Engineer: The target is a bacterial phage-related protein: MPRARRPLVWISRSKKVFDRFPDEVQVAMGRALVLVQEGAREIPSAKPLAQGILKGLGVVELIEDFDGDTYRTVYTAKIGSVVAILHAFKKKSTSGIATPQHEIRLIRDRYRAAVRLYSDKANRHRR

The starting nanobody, numbered sequentially along its chain, is: EVQLVESGGGVVQPGGSLRLSCVASRIIDDDSILAWYRQTPGNQRDWLATIIDPVFPDYADSVKGRFTVSRDNAKNTVYLQMNSLRPEDTALYYCRDHAGDYWGQGTLVTVSS

Structure prediction before any mutation:
Amino acid sequence: MPRARRPLVWISRSKKVFDRFPDEVQVAMGRALVLVQEGAREIPSAKPLAQGILKGLGVVELIEDFDGDTYRTVYTAKIGSVVAILHAFKKKSTSGIATPQHEIRLIRDRYRAAVRLYSDKANRHRR
Amino acid sequence: EVQLVESGGGVVQPGGSLRLSCVASRIIDDDSILAWYRQTPGNQRDWLATIIDPVFPDYADSVKGRFTVSRDNAKNTVYLQMNSLRPEDTALYYCRDHAGDYWGQGTLVTVSS
């Protein structure tokens, strides 16, 4: 049965990290990701991540607090016809709000890799 | 788990050159995302270069023209060729696998007269 949802693709080790999040976090983020796949205008716990080199890439951060830690899952829906999960990580509650520059660089580089794999041009070769 | 081991650091005079190596425990291929960083005491790790596409590697402005990143997939190795070294290039240099989000242990470069 064909799905009405855009496919969700996990870049690099993002899925393995996400799978280690507490179950409550995975459920909350999973519900948000379904809304993203369906094209919903408002996504719970989502904030744009347009810091520096991520400007204009449609990169979004899902944020869930649980048991004193903050969990983040980073995605974009601007690559081809997929929702690409670029990164997942835990951030200590004492670290402040801003995403560290070395995380921004990793996300940008994974974005480049995802474009090579899942752009509309690359998607035509998948059957 | 992926392990990354940097080597080639040492003491060099200003204007000198060094070649750093990073050997990865997993296969390096066209989908690999390997980067170089450096860190001085009390500061965050600064990004220097990334190689995904060997034709178009990416460099920080501070090292562009002096540093060259390359890879040898047959040896699971990424290199950082550092030319025209300056005292401000003194730092601990790290390799990072952006696909797996792993860091190496670092190799020390000291540029001094």
């Amino acid at each position: 049965m064909p799905r009405a949802r855009r496919p969700l693709v996990w870049i690099s080790r993002s899925k393995k990290v996400f799978d280690r999040f507490p179950d409550e976090v995975q459920v909350a983020m999973g519900r948000a990701l379904v809304l993203v796949q369906e094209g919903a205008r408002e996504i719970p716990s989502a904030k744009p991540l347009a810091q520096g080199i991520l400007k204009g890439l449609g990169v979004v951060e899902l944020i869930e607090d649980f048991d004193g830690d903050t969990y983040r899952t980073v995605y974009t829906a601007k690559i081809g016809s997929v929702v690409a999960i670029l990164h997942a990580f835990k951030k200590k509650s004492t670290s402040g709000i801003a995403t560290p520059q070395h995380e921004i660089r990793l996300i940008r580089d994974r974005y480049r890799a995802a474009v090579r794999l899942y752009s509309d041009k690359a998607n035509r070769h998948r059957r | 788990e992926v392990q990354l081991v940097e080597s080639g650091g040492g003491v060099v005079q200003p204007g000198g050159s060094l070649r750093l190596s990073c050997v990865a425990s997993r296969i390096i291929d066209d989908d690999s995302i390997l980067a170089w960083y450096r860190q001085t005491p009390g500061n965050q790790r600064d990004w220097l270069a990334t190689i995904i596409d060997p034709v178009f590697p990416d460099y920080a402005d501070s090292v562009k023209g002096r540093f060259t990143v390359s890879r040898d997939n047959a040896k699971n190795t990424v290199y950082l060729q550092m030319n025209s070294l300056r005292p401000e290039d003194t730092a601990l240099y790290y390799c990072r696998d952006h696909a797996g989000d792993y860091w190496g242990q670092g190799t020390l470069v000291t540029v001094s007269s």

How does it sit?

Analyst: Every structure and outcome here is computed; no affinity is measured. The binder lies along the target helix spanning H102 to R116, with CDR3 also reaching the target's R13 loop. Binder framework residues Y37 and W103 cover target H102, and W47 rests on target R105. Our running best, the template, begins as this design.

Engineer: In CDR3, H98 lies against target R105 and L106 and hydrogen-bonds to D109 and R110, while G100 grazes target R13 and R110. Would H98W/G100Y be expected to raise or lower binding?

Analyst: Lower it sharply, by prediction. No reliable pose emerges. The large rings may crowd the helix, though either swap could be responsible.

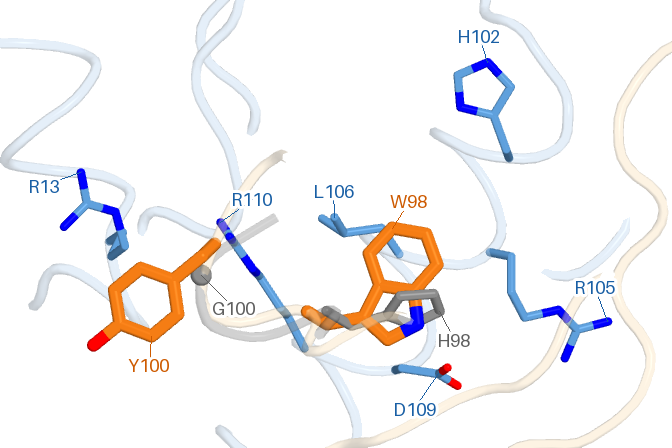
H98W/G100Y on the template's pose near target R13, D109 and R110, with old side chains gray, new ones orange and target residues blue. The close-ups each come from a single predicted structure, whose polar contacts are dashed; only those that persist from model to model count as bonds in the text.

Engineer: Is G100E alone better, worse or the same?

Analyst: Better, by prediction. The glutamate forms a salt bridge with target R13, apparently outweighing binder Y102's lost contact with that arginine. This becomes the template.

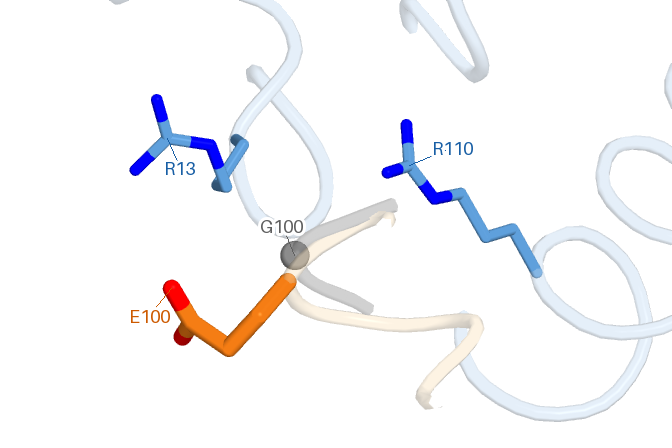
G100E with target R13 and R110.

Engineer: CDR2's I52 touches target D109 and R112, and A99's backbone bonds to target R110. Does I52L/A99D lose predicted affinity?

Analyst: No, it is predicted to gain. L52 lies against target R112, A113 and R116, and D99 adds a hydrogen bond to target S12. Either could help, and both carry forward.

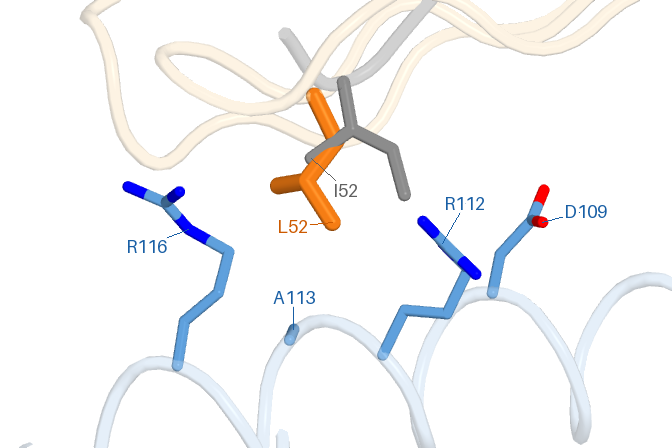
I52L with target D109, R112, A113 and R116.

Engineer: Is D99K, replacing that partner of target S12, an improvement?

Analyst: No, a large predicted step backward, with no dependable pose. A long, positive side chain probably fits poorly near target R13 and R110.

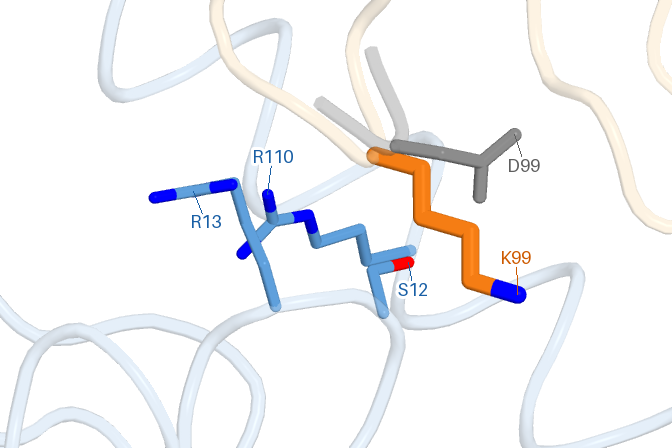
D99K on the template's pose, with target S12, R13 and R110.

Engineer: CDR1's I33 rests on target D109 and R110, V55 has no lasting contact, H98 bonds to the helix and E100 pairs with target R13. Would I regret ordering I33M/V55T/H98V/E100D?

Analyst: Probably; modelled binding gets much worse, and the pose shifts. M33 touches target D109 and A113, but V98 makes no hydrogen bonds and the shorter D100 misses R13. Those losses plausibly contribute.

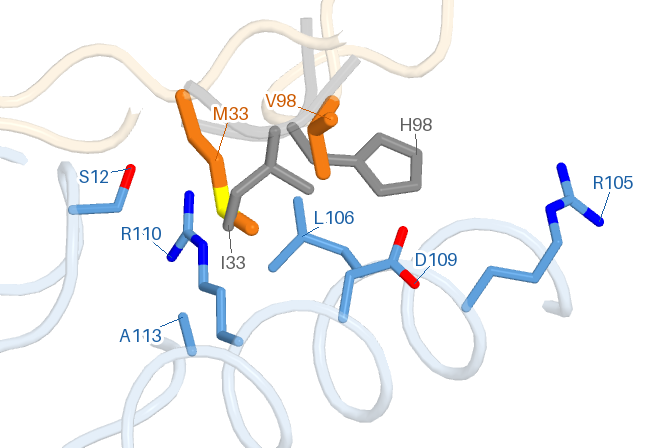
H98V and I33M near target D109, R110 and A113.

Engineer: D31 and F56 have no stable contacts, D53 brushes target R116, and D99 bonds to target S12. Does D31Q/D53E/F56L/D99N tighten or loosen predicted binding?

Analyst: Tightens it, in the model. Q31 grazes target L117, E53 still brushes R116, and L56's backbone bonds to R112. N99 keeps target S12 and adds a backbone bond with R13. The new bonds may explain the gain, and the whole set enters the template.

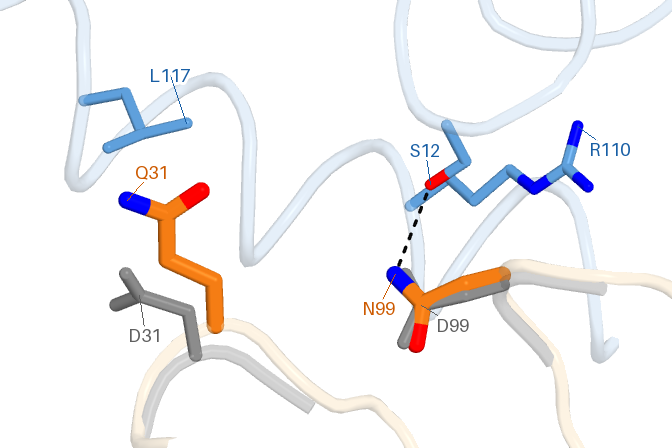
D99N and D31Q with target S12, R110 and L117.

Engineer: CDR3's D101 touches target L106, close to the like-charged E103. Is D101R predicted to raise or lower binding?

Analyst: It is expected to lower it greatly, leaving no trustworthy pose. Reversing the charge looks attractive, but target R110 is also nearby and may repel an arginine.

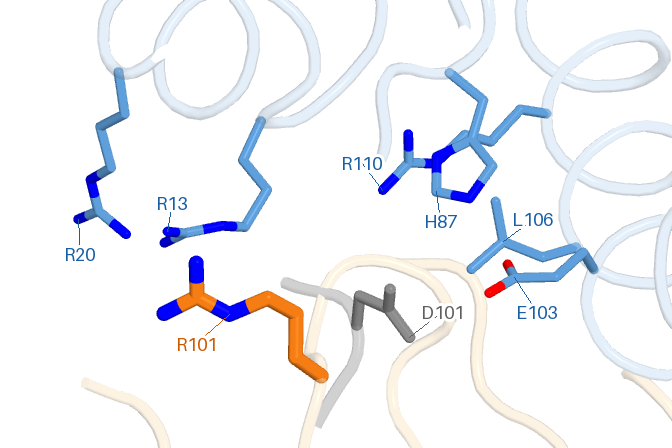
D101R on the template's pose near target E103, L106 and R110.

Engineer: And is D101N better, worse or the same?

Analyst: About the same, by prediction. N101 still touches target L106, and binder D30 gains a backbone bond to target R116. Removing the repulsion from E103 seems to buy little, so the template keeps D101.

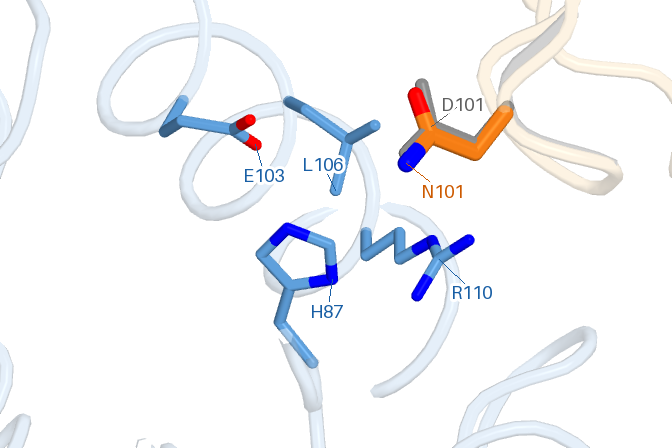
D101N with target H87, E103, L106 and R110.

Engineer: V55 skims target R112 and R116, L56 bonds to R112, and H98 to D109. CDR3's R96 pairs with target E103 and bonds to H102's backbone. Does V55L/L56E/R96D/H98F lose computed affinity?

Analyst: Yes, the predicted loss is large, and the pose is uncertain. D96 would face an acid, and phenylalanine lacks histidine's hydrogen-bonding ring, but no swap is isolated.

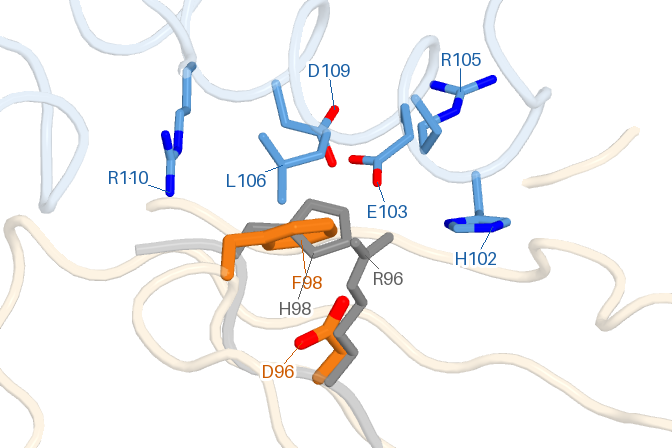
H98F and R96D on the template's pose near target H102, E103 and D109.

Engineer: Q31 grazes target L117, I33 and H98 meet D109 and R110, and N99 bonds to S12. Is Q31D/I33M/H98P/N99D an improvement?

Analyst: No, a big computed setback, without a convincing pose. D31 and D99 both appear in an earlier template, so I suspect the others, especially proline, which could distort CDR3.

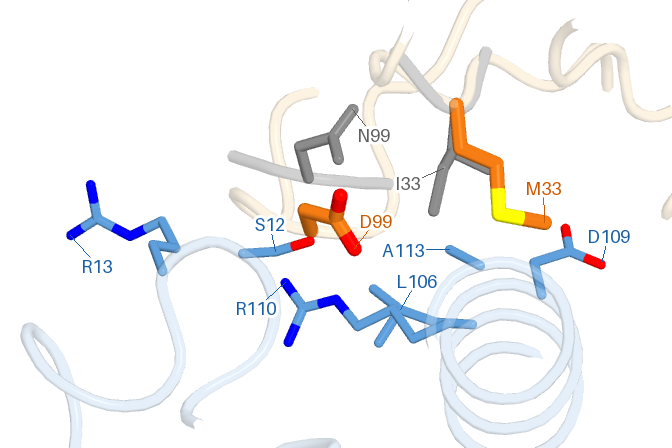
N99D and I33M near target S12, D109 and R110.

Engineer: E53 brushes target R116, and CDR2's D58 forms a salt bridge with target R105. Would I regret E53S/D58K?

Analyst: Probably; expected binding falls steeply, and no pose is credible. Lysine facing target R105 would turn attraction into repulsion, the likelier cause.

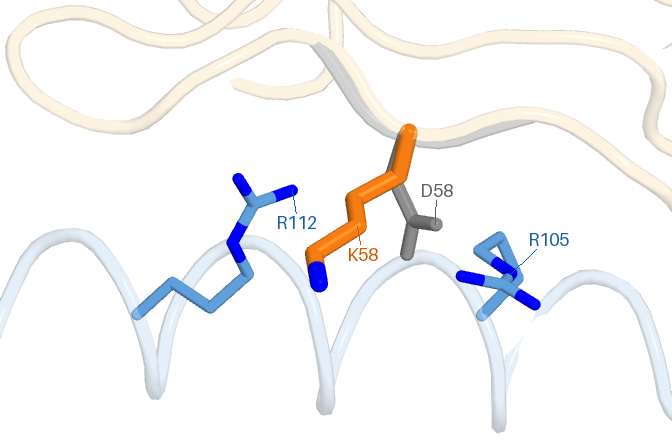
D58K on the template's pose, with target R105 and R112.

Engineer: CDR2's T50 hydrogen-bonds to target D109, R96 pairs with E103, and N99 bonds to S12. Does T50K/R96V/N99Y tighten or loosen modelled binding?

Analyst: Loosens it greatly, by the look of the prediction, with no settled pose. Valine cannot make the salt bridge, and the other replacements may be too bulky.

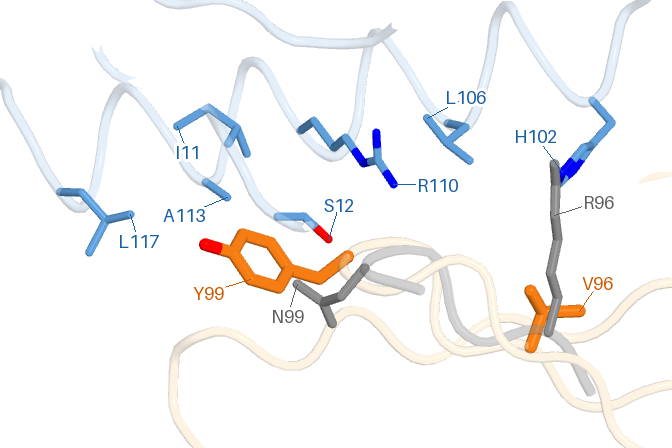
N99Y and R96V near target S12, H102 and R110.

Engineer: I33 meets target D109 and R110, and N99 bonds to S12. Would I33L/N99G be expected to raise or lower binding?

Analyst: Lower it a lot, as modelled. L33 keeps the same partners, while G99 loses target S12 and may make the loop floppier. But the starting alanine also lacks that bond, so the contacts don't fully explain the drop.

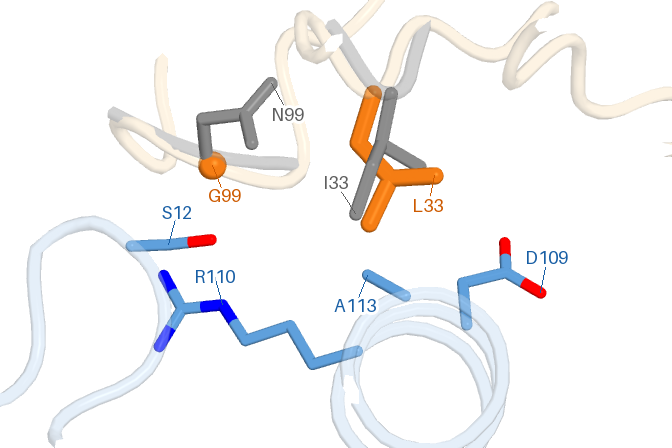
I33L and N99G with target S12, D109, R110 and A113.

Engineer: Is N99Y by itself, at that S12 contact, better, worse or the same?

Analyst: Far worse, as modelled. Y99 lies against target I11, S12 and A113, but binder E100 loses target R13 and binder L52 loses A113. The ring seems to make its contacts at its neighbors' expense.

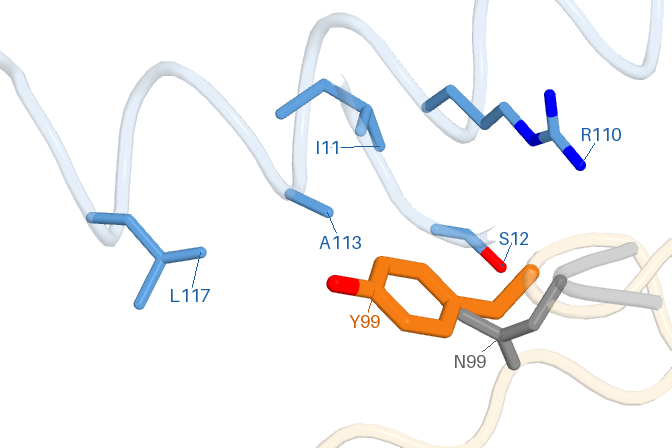
N99Y with target I11, S12, R110, A113 and L117.

Engineer: I33 rests on target D109 and R110, L56 bonds to R112, N99 to S12, and D101 touches L106. Is I33F/L56P/N99D/D101Y expected to lose affinity?

Analyst: Yes, heavily, by prediction, and no clear pose remains. The aromatics may crowd the helix, or proline may bend CDR2; I cannot separate them.

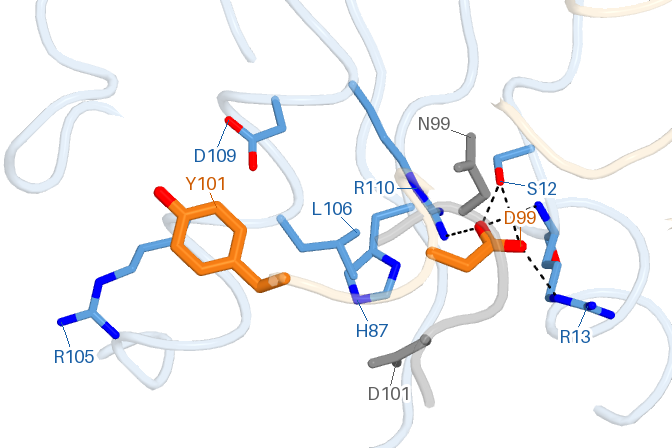
N99D and D101Y near target S12, L106 and R110.

Engineer: Is L56V/H98V/N99D/E100D an improvement? The old residues engage target R112, D109, S12 and R13, respectively.

Analyst: No, a major predicted step backward, with the pose unresolved. H98V and E100D again accompany a large loss, suggesting that at least one removes something important.

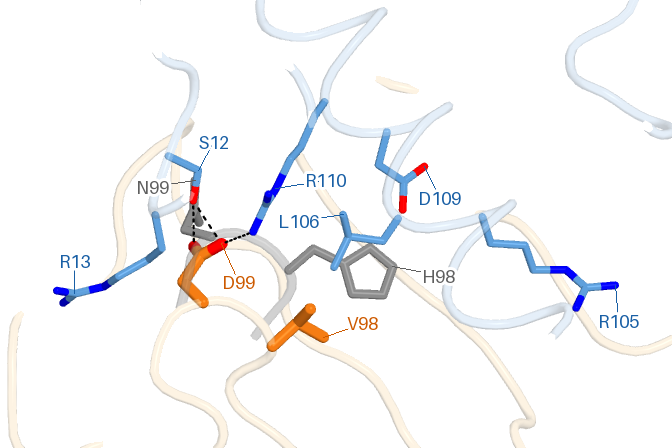
N99D and H98V near target S12, R13 and D109.

Engineer: Q31 and E53 only graze target L117 and R116, and D101 touches L106 near E103. Would I regret Q31I/E53G/D101E?

Analyst: No, predicted binding improves. I31 settles against target L117, and the longer E101 reaches a salt bridge with R110. G53 makes no lasting contact, but binder L56 now leans on target R116. These gains apparently outweigh some packing lost by binder R96 and H98. The swaps join the template together.

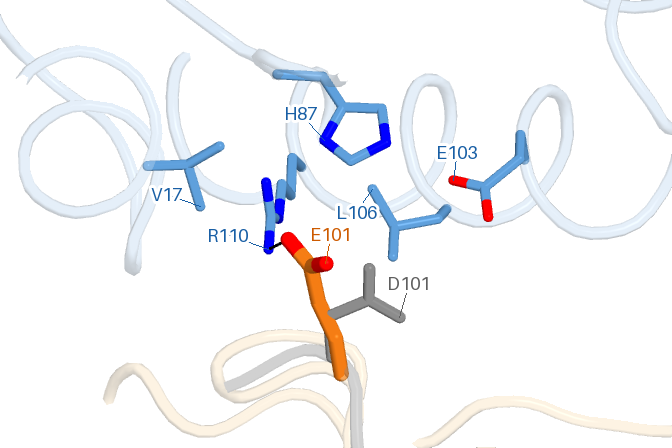
D101E near target E103, L106 and R110.

Engineer: I33 and T50 both press on target D109, T50 with a hydrogen bond. Does I33T/T50G tighten or loosen computed binding?

Analyst: Loosens it severely, in the model, and no pose is reliable. Shrinking both probably leaves a gap over the helix, and glycine has no hydroxyl to offer.

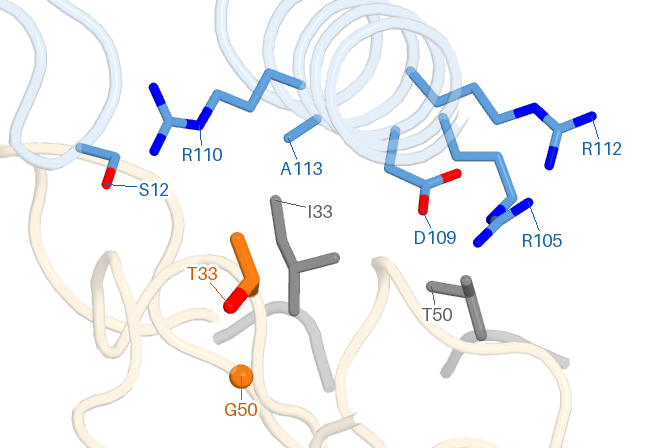
I33T and T50G near target D109, R110 and A113.

Engineer: I33 covers target D109 and R110, D58 pairs with R105 though near the like-charged D109, and E100 pairs with R13. Is I33V/D58Y/E100H predicted to raise or lower binding?

Analyst: It is expected to lower it substantially, with no believable pose. Removing the acidic partners of target R105 and R13 is a plausible cause, though the smaller V33 may contribute.

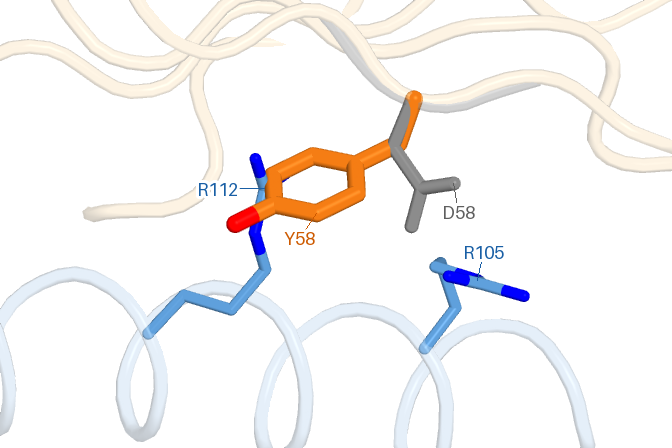
D58Y on the template's pose, with target R105 and R112.

Engineer: Which design is best overall?

Analyst: The one carrying D31I/I52L/D53G/F56L/A99N/G100E/D101E, which has a confidently modelled interface and is predicted to bind far better than the start: EVQLVESGGGVVQPGGSLRLSCVASRIIDDISILAWYRQTPGNQRDWLATILGPVLPDYADSVKGRFTVSRDNAKNTVYLQMNSLRPEDTALYYCRDHNEEYWGQGTLVTVSS

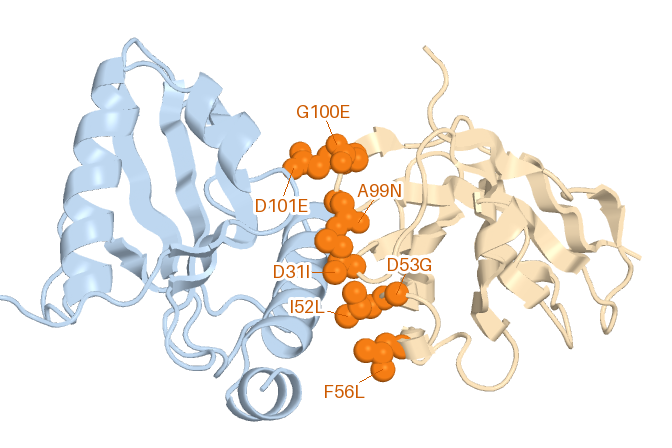
The final complex, target pale blue and binder pale orange, with side chains that differ from the start as orange spheres.

Engineer: What does this target want from a binder?

Analyst: The predictions favor charges matched to individual partners: binder D58, E100 and E101 facing target R105, R13 and R110, and binder R96 facing target E103. They favor T50 and H98 hydrogen-bonding to target D109, and a compact polar residue at 99, such as asparagine, for target S12. Binder I31, I33, L52 and L56 supply aliphatic packing along the helix, while the framework aromatics cover target H102 and R105.

The clearest things to avoid are lysine or tyrosine at 99 and arginine at 101, each predicted to be very costly alone. Every design changing binder 33, 50, 58, 96 or 98 also fares far worse, but always with other swaps, so the case for keeping each is less certain.